# Side-chain swaps in a minibinder for a Lentzea helix-turn-helix protein

The target was a helix-turn-helix domain-containing protein from Lentzea, possibly a single domain of it.

Target sequence: MSTGGRNQLGTDLDELRLLAGLSYRELARRTGCARSTLHDALTGRRFPRLDTVLAIARACGGDITRWRLRWVAACRRSGAAHGRDDVDQTQLTGVV

Starting minibinder: SEEEYEKMSAEELISLVLGLYRSGALEGLFKKAEKTPEGRETIDIFKIAVELILKNPDNLELNRTPAFSGMVAINELKRIIKENQ

Modelled complex:
């Protein structure tokens, strides 16, 4: 378990990319995501939207269901880790 | 199964998730699933989804994703139980 909880989802997802043997360029091609979006998500710079996580996981052959559920867990940890009751609301919109 | 939930409105999904949670209908499912670490983790994630909904209960747009994810967690619990029997 990472001591930097805010970055763990992103770094775990980057590990999936490395295991899949994909460069950032190839991942951008497969997901349709901008390279900056991928960089922010995979380095843990910004907590990613669910649709970004699922697109990356799908491109890497990951278990979509497990990554959705990990994203939900990470949402709470992101808010709770700072002693606040809020979740970054922009990360919740636009995805089923 | 996820395709079924994709067709539901946010209001329907939220009502379903909260209704299942509040009624105690999931007690049997939780009791069976909690016997494994994966099951316990998935139960916790469902409860997190409920918590996210309840922080802003009237915001349907915001709550669609946690409600959808809550139903996904329930389906996952059923899979975990089946695979561990």
């Amino acid at each position: 378990m990472s001591t930097g909880g805010r970055n763990q989802l992103g770094t775990d997802l980057d590990e999936l990319r490395l295991l899949a043997g994909l460069s950032y360029r190839e991942l951008a091609r497969r997901t349709g995501c901008a390279r900056s979006t991928l960089h922010d998500a995979l380095t843990g710079r910004r907590f990613p939207r669910l649709d970004t996580v699922l697109a990356i996981a799908r491109a890497c052959g990951g278990d979509i269901t497990r990554w959705r559920l990990r994203w939900v867990a990470a949402c709470r940890r992101s808010g709770a880790a700072h002693g606040r009751d809020d979740v970054d609301q922009t990360q919740l919109t636009g995805v089923v | 199964s996820e395709e079924e939930y994709e067709k539901m409105s946010a209001e329907e999904l939220i009502s379903l998730v909260l209704g299942l949670y509040r009624s105690g209908a999931l007690e049997g499912l939780f009791k069976k699933a909690e016997k494994t670490p994966e099951g316990r983790e998935t139960i916790d994630i469902f409860k997190i989804a409920v918590e996210l909904i309840l922080k802003n209960p009237d915001n349907l747009e915001l709550n669609r994703t946690p409600a959808f994810s809550g139903m996904v967690a329930i389906n996952e619990l059923k899979r975990i139980i089946k695979e561990n029997q």

All structures and binding outcomes here were computed, and none was measured.

## 1. E51I

Binder Glu51, on helix 4, formed a salt bridge with target Arg76. With isoleucine there, the design was far less likely to bind, by the model. No reliable pose emerged, and the starting design remained the running best. Isoleucine cannot pair with arginine's positive charge, so the lost bridge was the probable cause.

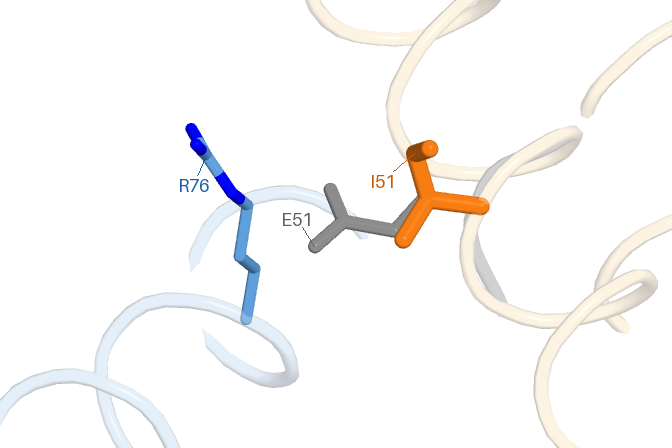
E51I near target Arg76, overlaid on the earlier pose, with the old side chain gray, the new one orange and target residues blue. Dashes in these pictures mark polar contacts in a single prediction; a bond that most other predictions lack is treated as absent in the text.

## 2. E41L

Binder Glu41, also on helix 4, had no lasting contact with the target. Leucine was strongly disfavored by the calculation and was dropped. The complex could not be placed with confidence, and the contacts did not explain why.

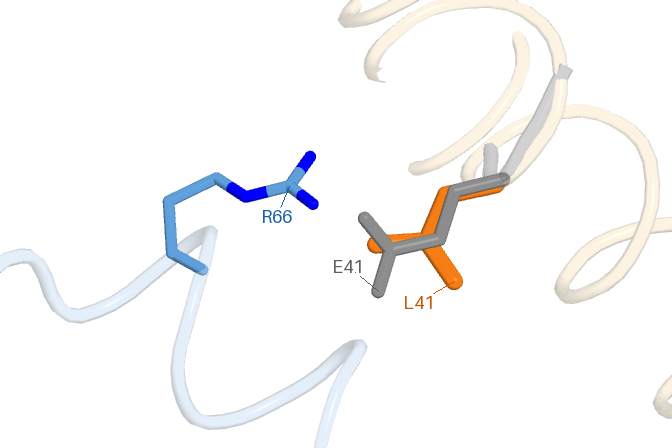
E41L and target Arg66, overlaid on the earlier pose.

## 3. T65I

On helix 5, binder Thr65 lay against target Trp71 and hydrogen-bonded to the backbone of target Leu92 and Val95. Predicted affinity increased with isoleucine, making this variant the running best. Ile65 gave up the hydrogen bonds but packed against target Leu50, Trp71, Leu92 and Thr93. Broader contact with this largely nonpolar patch may have outweighed the loss.

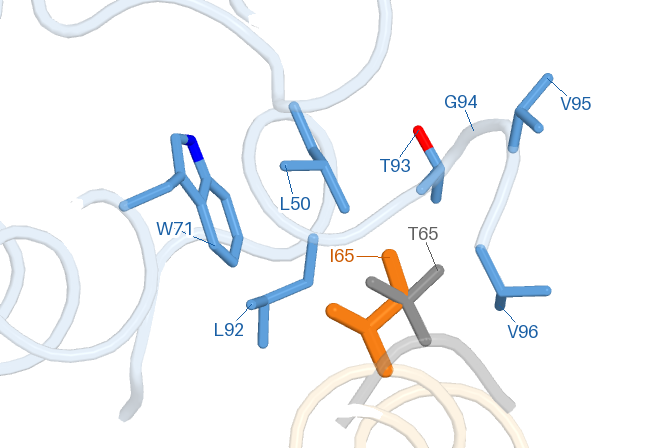
T65I among target Leu50, Trp71, Leu92 and Thr93.

## 4. F68M

Binder Phe68, on helix 5, rested on target Arg68 and Val96. Methionine was predicted to be very damaging and was not kept. It only grazed target Arg68. A flat aromatic ring can lie along an arginine side chain, and a narrow, flexible one was probably a poor substitute.

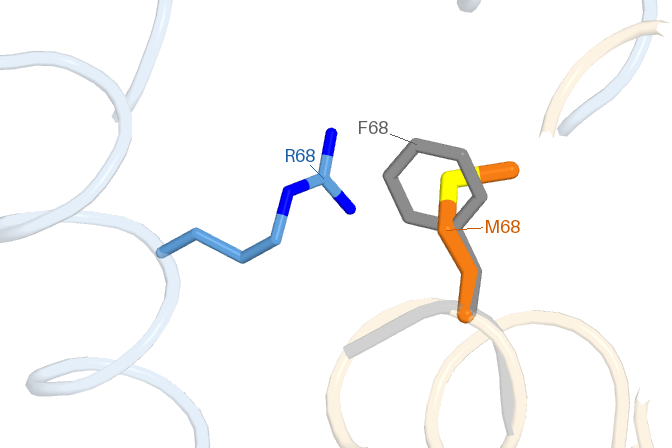
F68M beside target Arg68, with the old binder overlaid on the new pose.

## 5. A49K

Binder Ala49, on helix 4, just brushed target Val72. Lysine was expected to hurt badly, so alanine stayed. The variant had no dependable pose. A long, charged side chain may have been hard to fit so close to the target's nonpolar helix face.

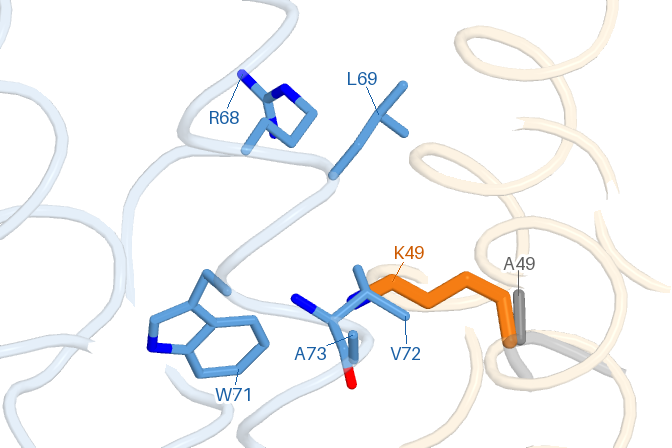
A49K near target Leu69, Val72 and Ala73, overlaid on the earlier pose.

## 6. A49N/A73V

This variant replaced two binder alanines: Ala49, in light contact with target Val72, and Ala73 on helix 5, in light contact with target Leu69. Predicted affinity decreased sharply, and both swaps were discarded. No trustworthy pose was found. Crowding at position 49 would fit the lysine result, but the two effects could not be separated.

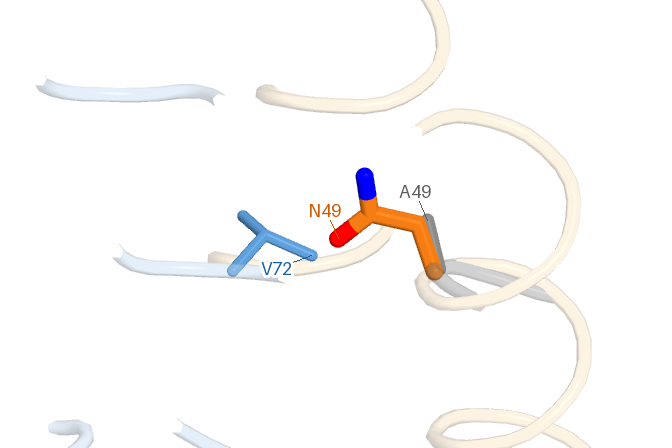
A49N and target Val72, overlaid on the earlier pose.

## 7. N75D

Binder Asn75, on helix 5, made no consistent target contact. Aspartate was favored by the calculation and joined Ile65 in the running best. Asp75 also stayed clear of the target, although binder Glu61 gained contact with target Thr93. Extra negative charge might suit this arginine-rich target, but no direct contact accounted for the gain.

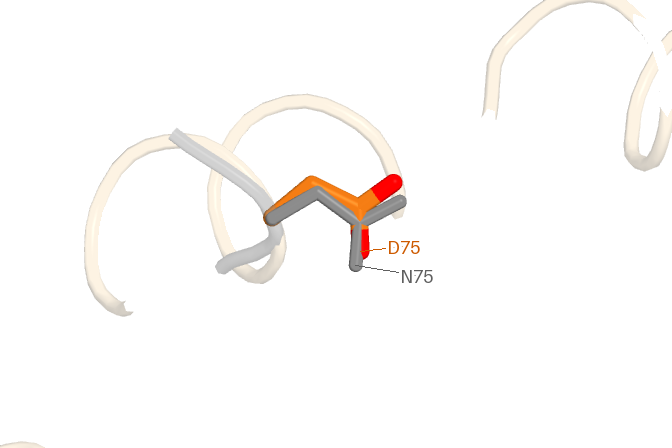
N75D, with no target residue close enough to draw.

## 8. E2R

In the running best, binder Glu2 on helix 1 hydrogen-bonded to target Thr65 and formed a salt bridge with target Arg68. Arginine made binding much less likely, by the model, and was rejected. The pose became uncertain. Reversing the charge presumably turned attraction to target Arg68 into repulsion.

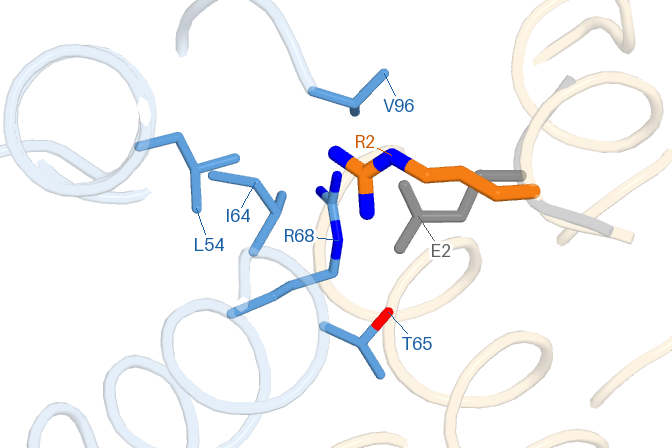
E2R near target Thr65 and Arg68, overlaid on the earlier pose.

## 9. E51K

This swap put lysine in place of binder Glu51, the salt-bridge partner of target Arg76. It was predicted to be severely damaging, and the running best stood. Again no reliable pose formed. Neither a nonpolar nor a positive residue had served here, suggesting that the acid itself mattered.

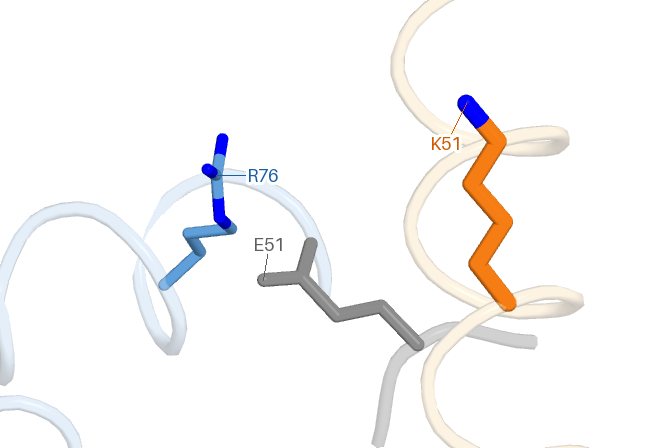
E51K and target Arg76, overlaid on the earlier pose.

## 10. A49F

Phenylalanine replaced binder Ala49, which sat at the edge of contact with target Val72. The swap was expected to hurt, though less than lysine, and was not carried forward.

Phe49 packed on target Leu69, Val72 and Ala73, but the pose shifted. Binder Glu41 and Ile45 reached target Arg70, and binder Leu52 reached target Arg76. Meanwhile, binder Ile45 and Ile48 both lost target Val72, and Ile48 lost Arg76 too. The ring seemed to gain its contacts by displacing better packing, consistent with limited room at position 49.

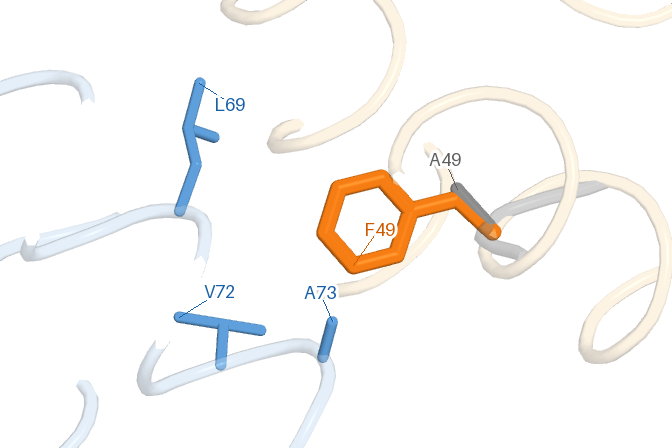
A49F against target Leu69, Val72 and Ala73, with the old binder overlaid on the new pose.

## 11. E51K/I65V

Binder Glu51 paired with target Arg76, while binder Ile65 touched target Leu50, Trp71, Leu92, Thr93 and Val96. The calculation heavily disfavored the double swap, and neither change was retained. No convincing pose appeared. E51K had done the same alone, so the variant revealed little about valine.

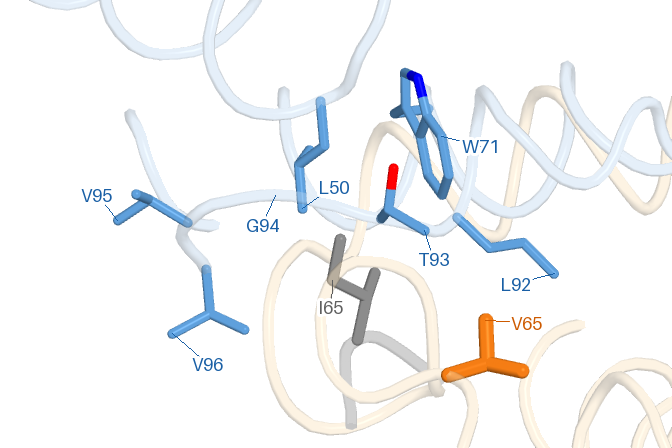
I65V among target Leu50, Trp71, Leu92 and Val96, overlaid on the earlier pose.

## 12. L62R/P66F

On helix 5, binder Leu62 touched target Gln89, and binder Pro66 touched target Leu92. Together the swaps were predicted to be advantageous, and the variant became the running best.

Arg62 formed a salt bridge with target Asp86, and Phe66 packed against target Trp71 and Cys75. The pose moved: binder Ser69 gained a hydrogen bond to target Arg68, and binder Glu76 met target Thr65. Binder Glu2 lost its bridge to target Arg68, while binder Glu61 and Arg64 left target Thr93 and Val96, respectively. The charge pair or the aromatic packing could have helped, but neither swap was tried alone.

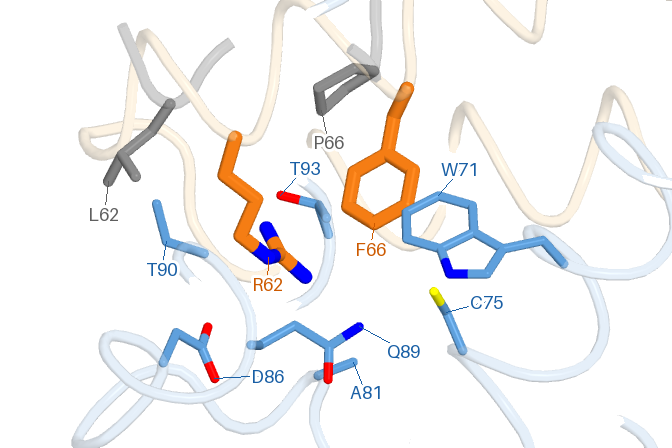
L62R/P66F with target Trp71, Cys75 and Asp86.

## 13. I48R/N56L

Binder Ile48, on helix 4, lay across target Val72, Ala73 and Arg76, whereas binder Asn56, in a loop, only skimmed target Asp86. Predicted affinity decreased steeply, and the pair was set aside. The model settled on no firm pose. Arg48 was the likelier cause, since it replaced nonpolar packing with a positive charge beside target Arg76, but Leu56 could have contributed.

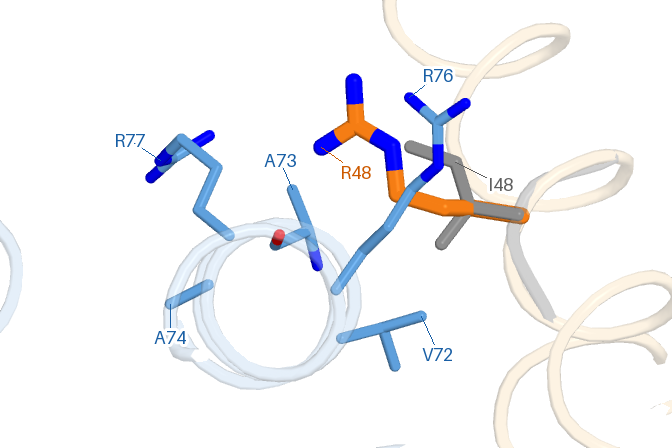
I48R near target Val72, Ala73 and Arg76, overlaid on the earlier pose.

## 14. R62L/I65D

Binder Arg62 bridged to target Asp86, and binder Ile65 now touched target Trp71 and Val96. The variant was more likely to bind, by the model, and took over as the running best.

The restored Leu62 packed on target Trp71, and Asp65 on target Leu50 and Trp71. Binder Leu52 gained target Cys75, while binder Ile45 and Ile48 lost target Ala73 and binder Glu76 lost target Leu69. Evidently neither the Asp86 bridge nor a nonpolar residue at binder position 65 was essential. The contacts did not explain why an acid suited this spot, and credit belonged to the pair.

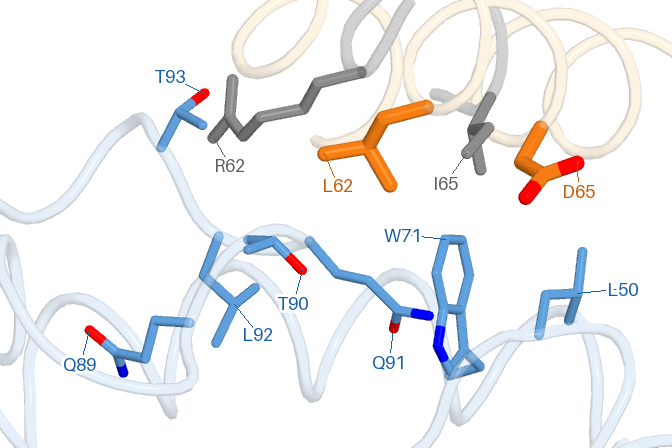
R62L/I65D with target Leu50, Trp71 and Leu92.

## 15. L62S

Binder Leu62 rested against target Trp71. Serine was predicted to be tolerated, with little change either way, so leucine was kept. Ser62 hydrogen-bonded to the backbone of target Ala81 and touched target His82. These contacts may have offset the lost packing, or the position may simply have contributed little.

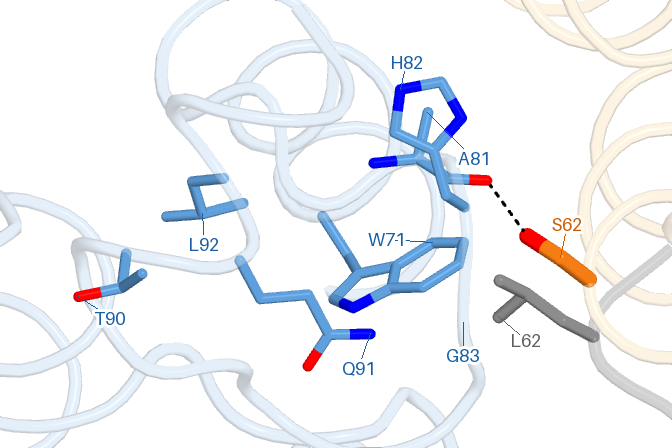
L62S near target Trp71, Ala81 and His82.

## 16. A73F

Binder Ala73 made only glancing contact with target Leu69. Phenylalanine left predicted affinity about the same and was not adopted. The ring packed on target Arg68, Leu69 and Val72, the pose shifted, and binder Glu2 regained its bridge to target Arg68. The rearrangement may have cost as much as the added contacts offered.

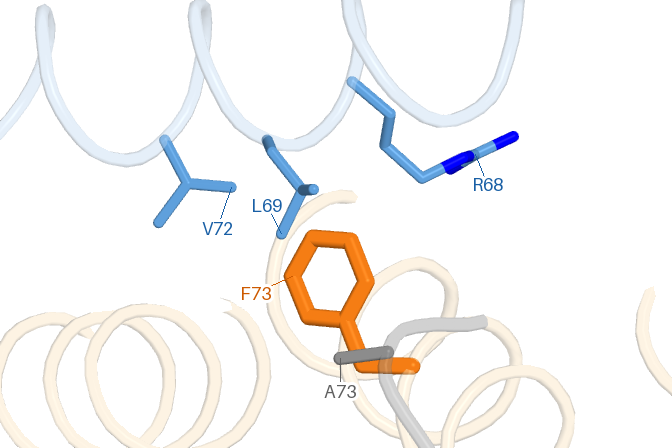
A73F against target Arg68, Leu69 and Val72.

## What the predictions favored

The best design overall was variant 14, which differed from the start by T65D/P66F/N75D. It had a confidently modelled interface and was far more likely to bind than the start, by the model.

Final sequence: SEEEYEKMSAEELISLVLGLYRSGALEGLFKKAEKTPEGRETIDIFKIAVELILKNPDNLELNRDFAFSGMVAIDELKRIIKENQ

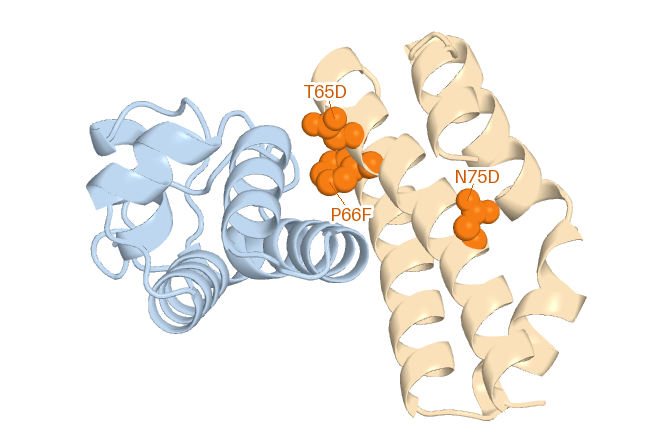
The final complex, with the target pale blue, the binder pale orange and side chains that differ from the start as orange spheres.

Two binder helices carried the interface. On helix 4, the predictions favored an acid at position 51 to pair with target Arg76, and a small alanine at 49. Nonpolar Ile45, Ile48 and Leu52 together covered target Leu69, Val72, Cys75 and Arg76.

On helix 5, the calculation preferred aromatic Phe68 against target Arg68, which binder Ser69 hydrogen-bonded and binder Val72 also touched. Binder Leu62, Asp65 and Phe66 gathered around target Trp71, and binder Glu61 bridged to target Arg49. Asp65 and Phe66 each arrived in a favored pair, so their separate worth remained uncertain. Binder positions 62 and 73 were permissive, and Asp75 was favored without touching the target.

The predictions argued against positive charge at binder positions 2, 49 and 51, and probably 48, as well as bulk at 49 and leucine in place of Glu41. Overall, they favored keeping the binder's acids and fitting side chains snugly along the target's Arg68 to Arg76 helix face, where extra contacts alone did not ensure a gain.